Scientist: How does an antibody hold a patch where methionines and prolines lie beside charged side chains and exposed backbone? That is the problem posed by this bacterial copper-binding protein.

The target sequence is MHTVAKLALAAAILGTAPFSSHAASDETTPSASAQSDGQMSEGEIRKVDKEARKITIRHGELKNLEMPPMTMVFQVKEPEMVDKVKQGDKVSFLAEKIGGKFTVTQIQVKQ

The starting Fv, numbered sequentially along each chain, is VH: QVQLQESGPELVKPGASVKISCKASGYNIKYMFFSWVKQSNGKSLEWIGIIFLGNGITNYNQKFKGKATLTVDQASSTAYMQLNSLTSEDSAVYYCVRFLMIYGGNIYWGQGTTLTVSS VL: DIVLTQSPSSIYASLGERVTLTCKASQDVDDQLNWFQQKPGKSPKTLIYRASNLADGVPSRFSGGGSGQDYSLTISSLEFEDIGIYYCLQGLNFQMTFGGGTRLEIK

Structure prediction before any mutation:
């Protein structure tokens, strides 16, 4: 399900090409999802530190980082993420290593 | 039987680099992590960094960024630590520490590598 | 960083005495608290892993306990070979931190 309104282009041939790729209007979609929206991880919130903007998660495998189950303290990419979760919540989340720090970039509480 | 075998003692000049190895026997590569620890004067213990054997992802103590570089060879279950720009403050015993399982499972210590930096 | 605070810093005890050491973590470490012993001139030896699991080859007089932030190591009957320094360590958050150590000596 990566068809979030992405579109296409054809290359010019004669060294100077009028662009004809109006289908290209969509290939410039930011590739934020290219990294691994399908590689969300599962976990349980162990602690929320709102002042430090950190979340401690006991998680399963981080498939996008190829890391095994463990418990880690994550920074959050958006400060408001610490307000979306509480201790004990089961979550689906995405983590990335940004500037050497493990950072939650997406998170949602599972029902 | 689980064993960690570190490379032998090193005597080096200031400014040099050294690379210390740590080979784990009884391969279990799925969740194997190696940590490195510095012990000065037989007393203070400092964590240097950790590396995951499976993919080489690292985490360093900020104090040792730029001083230490951790690598692994997955095929031989061997971890390496390179120390650069050596000074007398780097003289210490260096231990590798292996985790066999997730969540800080069974933990094994190497025999230690003595590094002496002397002019 | 997760801080581990050990107490006491030193213990003087008699042979056969029950000895208890404590380690307090600055946050819940999800039972990833380990104990190791180091004798002078020797490499460290793991005693307890994951709070309460006895490492291979460690005498049964050693036991670990606790959870969350508060952990303990107990030696049920002190033996002469137990002289040394005892450390707690934790590996949560893809890192390691150590307690300051407890020196154990025989009266």
């Amino acid at each position: 399900m990566h068809t979030v309104a992405k579109l296409a282009l054809a290359a010019a041939i004669l060294g100077t090409a009028p662009f004809s790729s109006h289908a290209a209007s969509d290939e410039t979609t930011p590739s934020a999802s290219a990294q691994s929206d399908g590689q969300m991880s599962e976990g349980e919130i162990r602690k929320v530190d709102k002042e430090a903007r950190k979340i401690t998660i006991r998680h399963g495998e981080l498939k996008n980082l190829e890391m095994p189950p463990m418990t880690m303290v994550f920074q959050v990419k958006e400060p408001e993420m610490v307000d979306k979760v509480k201790q004990g919540d089961k979550v689906s989340f995405l983590a990335e290593k940004i500037g050497g720090k493990f950072t939650v970039t997406q998170i949602q509480v599972k029902q | 039987q689980v064993q960690l075998q570190e490379s032998g003692p090193e005597l080096v000049k200031p400014g040099a680099s050294v690379k210390i190895s740590c080979k784990a026997s009884g391969y279990n590569i799925k969740y194997m992590f190696f940590s490195w620890v510095k012990q000065s004067n037989g007393k203070s213990l400092e964590w240097i960094g950790i590396i995951f054997l499976g993919n080489g992802i690292t985490n360093y103590n900020q104090k040792f960024k730029g001083k230490a570089t951790l690598t692994v060879d997955q095929a031989s279950s061997t971890a390496y630590m390179q120390l650069n720009s050596l000074t007398s403050e780097d003289s210490a015993v260096y231990y590798c520490v292996r985790f066999l399982m997730i969540y800080g499972g069974n933990i094994y210590w190497g025999q230690g590598t003595t590094l002496t930096v002397s002019s | 960083d997760i801080v581990l605070t050990q107490s006491p810093s030193s213990i003087y005890a008699s042979l056969g005495e029950r000895v208890t050491l404590t380690c307090k973590a600055s946050q819940d470490v999800d039972d990833q608290l380990n104990w190791f012993q180091q004798k002078p001139g020797k490499s460290p030896k793991t005693l307890i892993y994951r709070a309460s699991n006895l490492a291979d080859g460690v005498p049964s007089r050693f036991s670990g306990g606790g959870s969350g932030q508060d952990y303990s190591l107990t030696i049920s009957s002190l033996e002469f070979e137990d002289i040394g320094i005892y450390y707690c360590l934790q590996g949560l958050n893809f890192q390691m931190t150590f307690g300051g150590g407890t020196r154990l000596e025989i009266k």

Colleague: It has to cover the nonpolar surface while giving polar groups partners. Initially, VH surrounds the target's M67 and P68, while VL meets T71, R46 and R58. All structures and binding effects here are model predictions, not experimental findings.

Scientist: What does VH I102Y do in CDR-H3?

Colleague: Predicted affinity is about unchanged. Isoleucine lies against the target's P69, and tyrosine also reaches M70 and R58, bonding to R58 through its backbone. But the binder shifts, losing hydrogen bonds to L65 and K97 and contact with F102, which may cancel the gain.

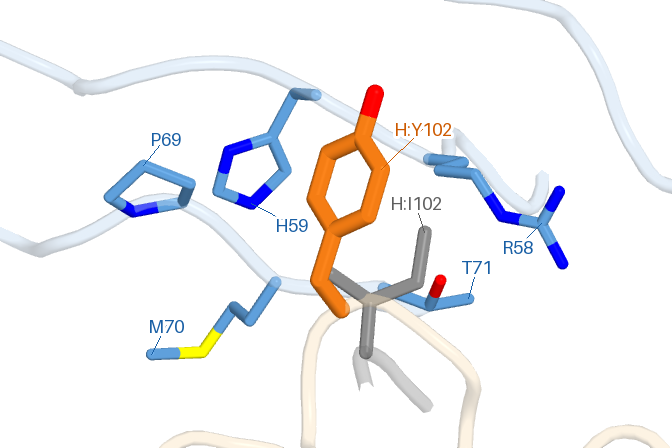
VH I102Y near target R58, P69 and M70, with the old side chain gray, the new one orange and target residues blue. Throughout, dashed lines are the polar contacts of just the one model drawn; the text counts only contacts that most of the models share.

Scientist: And VH Y31N, F52L and N55K together, across CDR-H1 and CDR-H2?

Colleague: That design comes out behind in the prediction. N31 keeps the target's P68 but loses P69, and L52 moves from P68 to M67. K55 trades asparagine's hydrogen bonds to the L65 and E66 backbone for one to N64, and rests against E66. Less aromatic cover over the prolines could matter, but the three effects are inseparable.

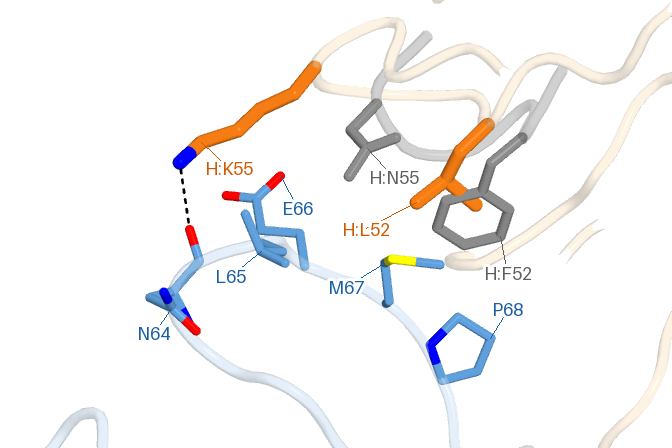
VH N55K and F52L beside the target stretch from N64 to P68.

Scientist: What about VL F94M in CDR-L3?

Colleague: It is predicted to improve binding and becomes the reference. Phenylalanine contacts the target's M67 and F102, while methionine keeps both and adds M70 and M72. A flexible nonpolar chain probably fits this methionine cluster better than a rigid ring.

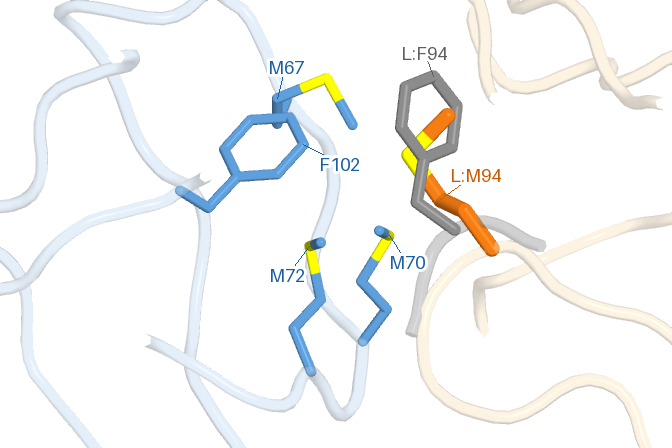
VL F94M among target M67, M70, M72 and F102.

Scientist: Suppose that reference takes VH Y31L and I57V, with VL D30E in CDR-L1?

Colleague: Predicted affinity is lower. L31 only grazes the target's P68, and V57 gives up isoleucine's light contacts. Aspartate at VL 30 forms salt bridges with R46 and R58 and a hydrogen bond with T71, whereas the longer glutamate lies against T56 instead. The binder moves, and neighboring VL residues also lose R46 and T71. That disrupted network is a plausible cause, though no substitution is isolated.

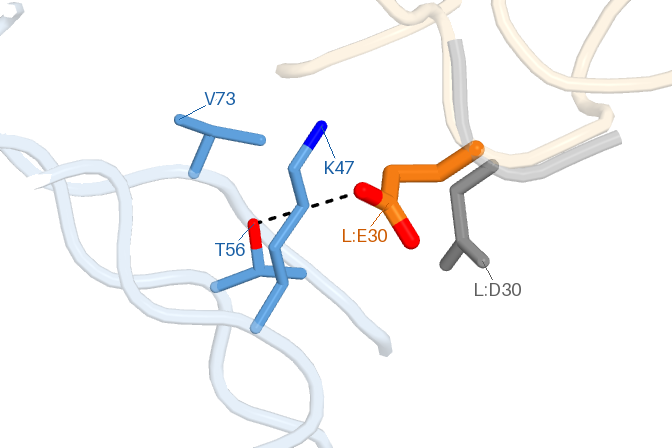
VL D30E with target K47, T56 and V73, the old binder overlaid on the new pose.

Scientist: How does VH M101F fare in CDR-H3?

Colleague: It comes out level with the reference. Methionine brushes the target from P68 to M70, and the ring settles on M70. The binder repositions and VL Q32 loses its hydrogen bond to T71, perhaps offsetting the firmer contact.

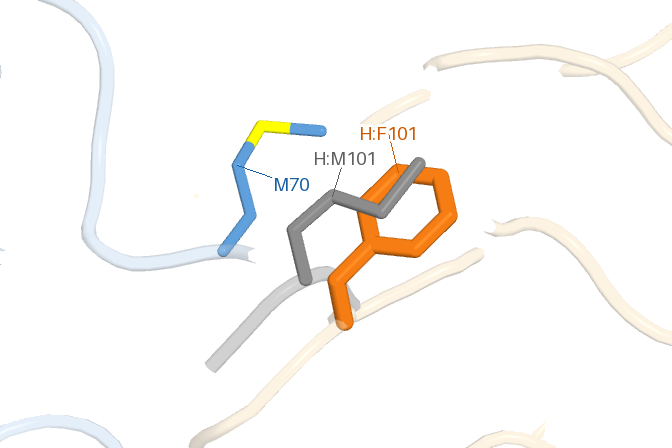
VH M101F beside target M70, with the old binder superimposed.

Scientist: And VH F33S in CDR-H1?

Colleague: This is expected to be a stronger binder, so it is carried forward. Phenylalanine touches the target's M67, P68 and M70, and serine makes no lasting contact. However, VH Y31 now reaches M67 and E61, hydrogen bonding to the latter. Removing bulk may let this neighbor sit better.

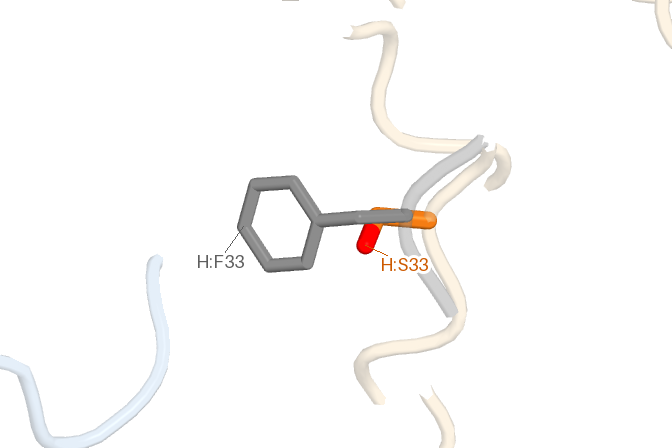
VH F33S with the old binder superimposed and no target residue close enough to draw.

Scientist: What happens with VH Y103D in CDR-H3?

Colleague: The prediction shows little difference. Tyrosine lies against the target's R58, P69 and M70 and bonds to the backbone of H59 and P69. Aspartate loses all this as the binder shifts. The contacts do not explain why that costs so little.

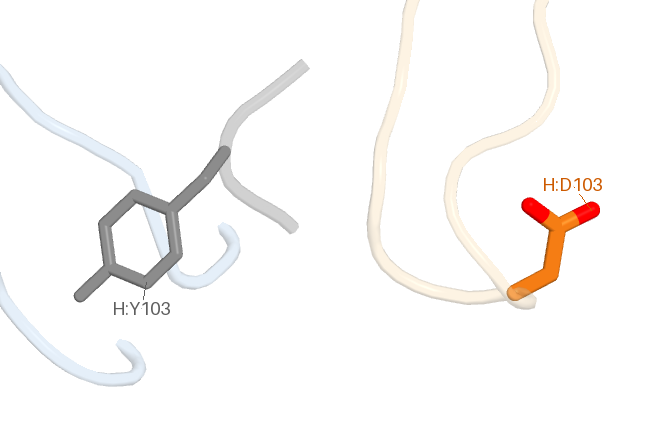
VH Y103D with the old binder overlaid and no target residue within drawing range.

Scientist: What about VH M101H with VL Q32E and G91T?

Colleague: The combination comes out ahead in the prediction and is the new reference. H101 meets the target's P68, where methionine has by now no persistent contact. E32 in CDR-L1 turns glutamine's glancing touch into a hydrogen bond with the T71 backbone, while position 91 in CDR-L3 stays off the target. VL D30 gains packing against R46, and VH Y103 disengages. A ring against proline and a carboxylate accepting a backbone hydrogen bond both make chemical sense, but credit belongs to the set.

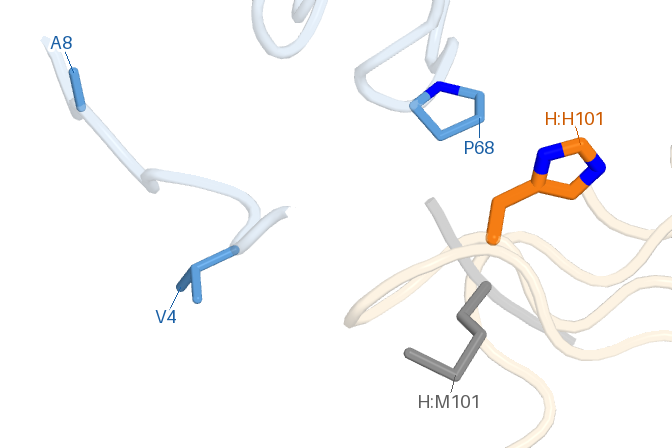
VH M101H with target P68, V4 and A8.

Scientist: Does VH Y103D behave differently in this background?

Colleague: Again, predicted affinity hardly moves. Now neither tyrosine nor aspartate holds the target, so there seems little to lose.

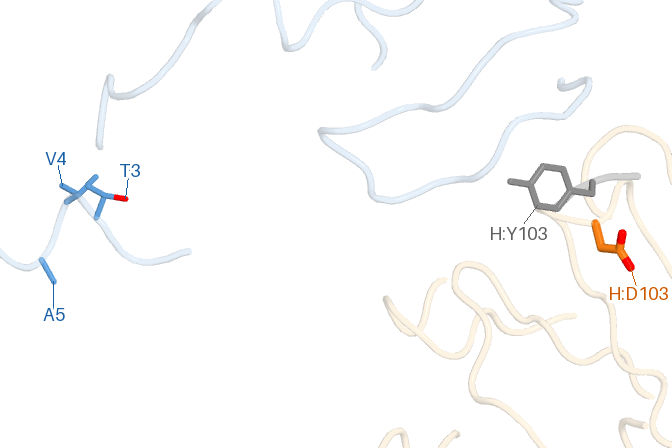
VH Y103D near target T3, V4 and A5.

Scientist: And VH G54R and N55S in CDR-H2, plus VL L33M in CDR-L1?

Colleague: Together they are predicted to impair binding. Where glycine skims the target's E66, arginine forms a salt bridge. But serine loses asparagine's bonds to the L65 and E66 backbone, and VL D28 loses R46. VL 33 contacts the target in neither form. An exposed salt bridge may not repay those losses, though the cause is not isolated.

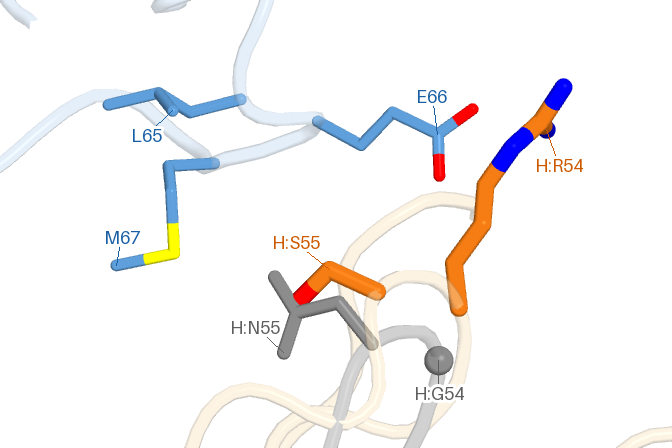
VH N55S and G54R beside target L65, E66 and M67.

Scientist: How about VH Y31H and G105I with VL M96F?

Colleague: The expected result is a weaker binder. Tyrosine spans the target's E61, E66, M67 and P68, but histidine retains only P68. The other two positions, in the CDR3 loops, stay off the target. As the binder moves, VL E32 gains contacts with T71, while VL D30 loses T71 and VL D28 loses R46. Histidine's shorter reach may contribute, as may changes within the antibody.

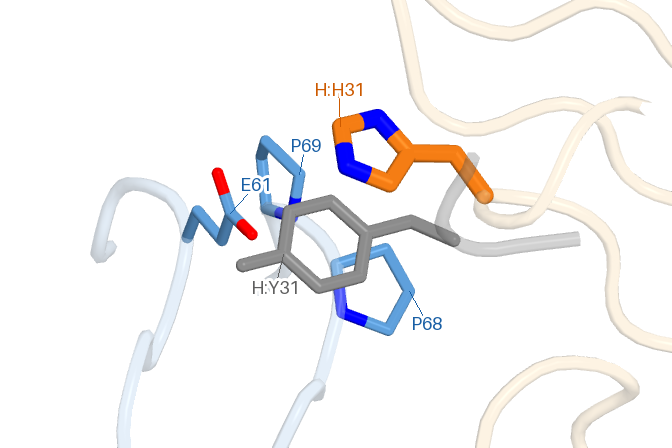
VH Y31H with target E61, P68 and P69, the old binder laid over the new pose.

Scientist: What does VL L92Y do in CDR-L3?

Colleague: It falls behind in the prediction. Leucine rests on the target's T71, and tyrosine adds V73 and a hydrogen bond to T56. Yet the binder is displaced and the salt bridge from VL D28 to R46 disappears. The larger ring may make its contacts at the expense of the overall fit.

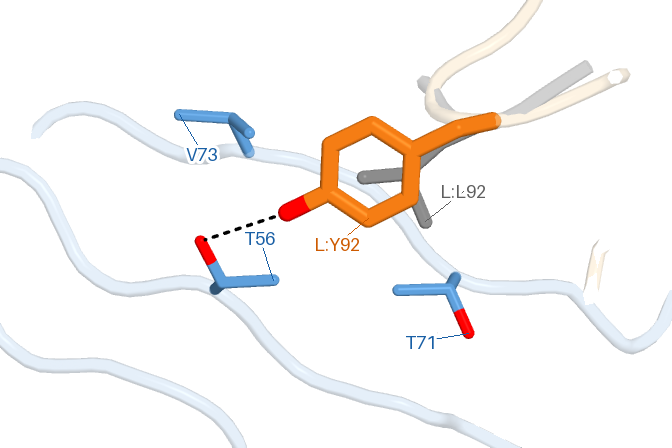
VL L92Y beside target T56, T71 and V73.

Scientist: And VL N53R in CDR-L2?

Colleague: Predicted binding is much the same. Neither residue engages the target consistently, so the added charge apparently finds no partner.

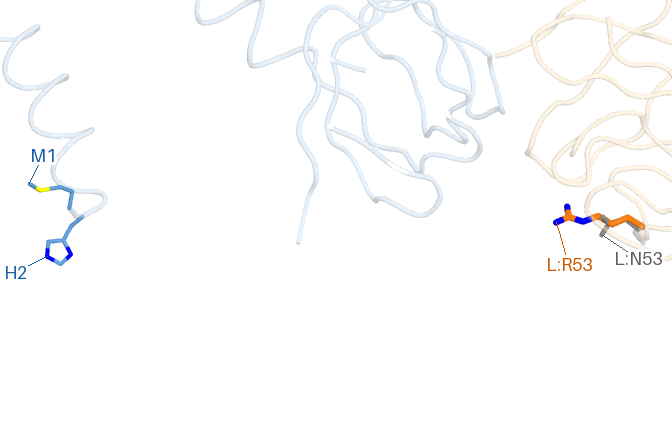
VL N53R near target M1 and H2.

Scientist: What about VL N93D in CDR-L3?

Colleague: It is about even with the reference in the prediction. Like asparagine, aspartate pairs backbone to backbone with the target's T71, lies against M72 and V73, and bonds to the V73 backbone. Both offer an acceptor oxygen at the same reach, which probably explains the tolerance.

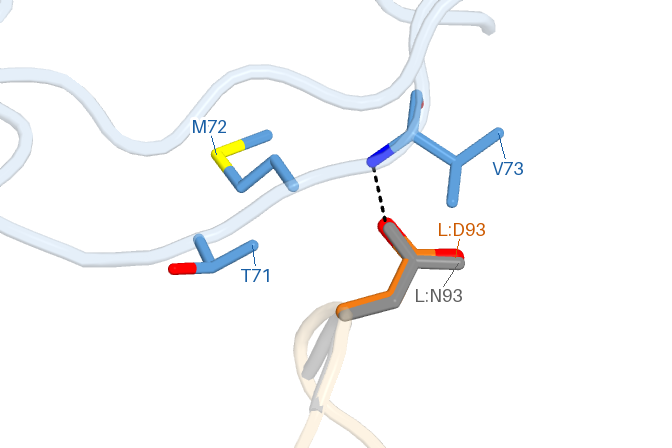
VL N93D alongside target T71, M72 and V73.

Scientist: And VL S52G in CDR-L2?

Colleague: No real change in affinity is predicted. Neither residue holds the target. VL D28 loses its salt bridge to R46 here too, so that loss alone seems insufficient to explain the earlier setbacks.

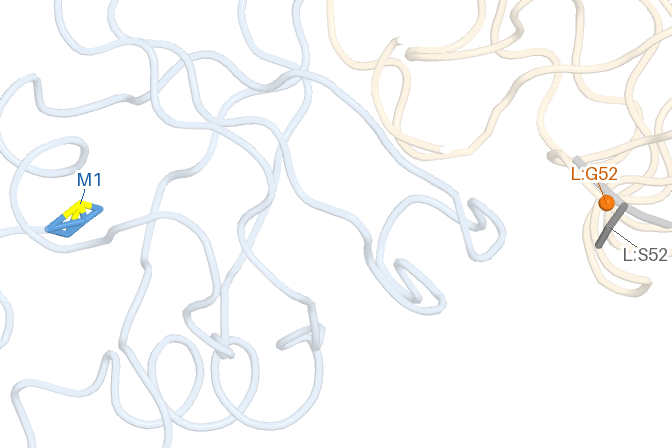
VL S52G near target M1.

Scientist: How does VL N93R compare?

Colleague: Predicted affinity is far lower. Arginine keeps the backbone pairing with the target's T71 and the packing against M72 and V73, but the hydrogen bond to V73 goes, and VL D30 no longer nestles against T71. Arginine probably suffers from its length and from lacking the acceptor that asparagine and aspartate share.

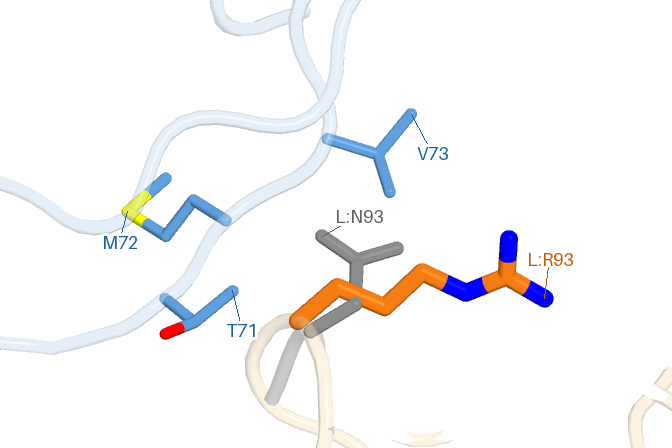
VL N93R alongside target T71, M72 and V73.

Scientist: And VH Y103Q?

Colleague: Binding is predicted to stay about the same. Glutamine, like tyrosine and aspartate in this background, makes no sustained contact with the target.

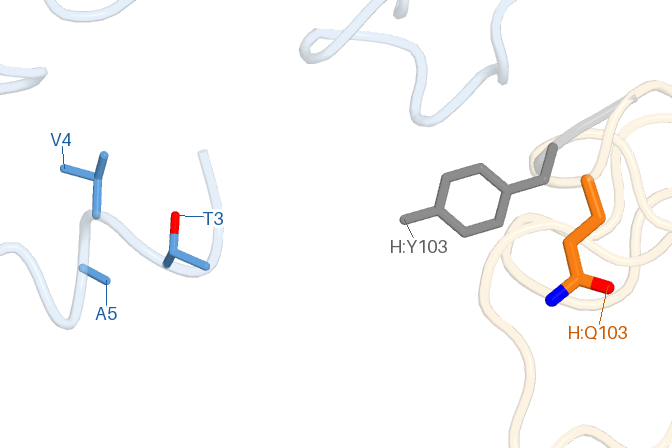
VH Y103Q near target T3, V4 and A5.

Scientist: Which design is best overall?

Colleague: The one carrying VH F33S and M101H with VL Q32E, G91T and F94M. It comes out far ahead of the start in the prediction, with a confidently modelled interface.

Its sequence is VH: QVQLQESGPELVKPGASVKISCKASGYNIKYMSFSWVKQSNGKSLEWIGIIFLGNGITNYNQKFKGKATLTVDQASSTAYMQLNSLTSEDSAVYYCVRFLHIYGGNIYWGQGTTLTVSS VL: DIVLTQSPSSIYASLGERVTLTCKASQDVDDELNWFQQKPGKSPKTLIYRASNLADGVPSRFSGGGSGQDYSLTISSLEFEDIGIYYCLQTLNMQMTFGGGTRLEIK

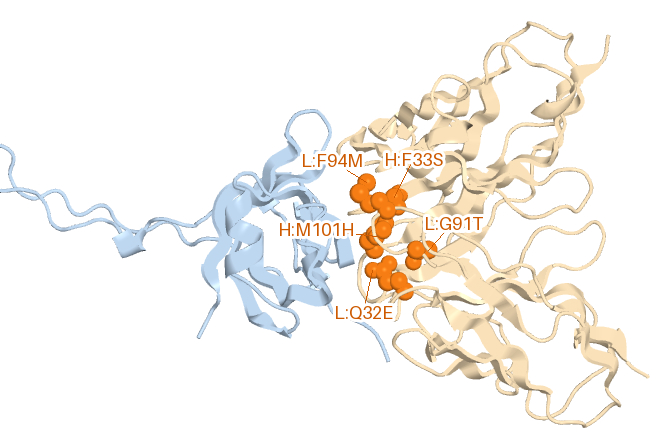
The whole final complex, with the target pale blue, the binder pale orange and side chains that differ from the start as orange spheres.

Scientist: So what does this target want from a binder?

Colleague: The predictions favor flexible methionine at VL 94 for the target's methionine cluster, and a small residue at VH 33, apparently letting VH Y31 reach E61. Along the target's backbone from T71 to V73, they favor a short acceptor at VL 93, either asparagine or aspartate, with leucine beside it at VL 92.

Other supports are judged only through combined substitutions. VL D30 pairs with the target's R46 and R58, VL E32 and VH N55 bond to its backbone, VH Y31, F52 and H101 cover P68, and VH I57 meets M67 and F102. VH 103 and VL 52 and 53 tolerate the changes tried.

The predictions argue most strongly against arginine at VL 93, and also against tyrosine at VL 92. They give little reward for extra contacts that unseat the existing ones.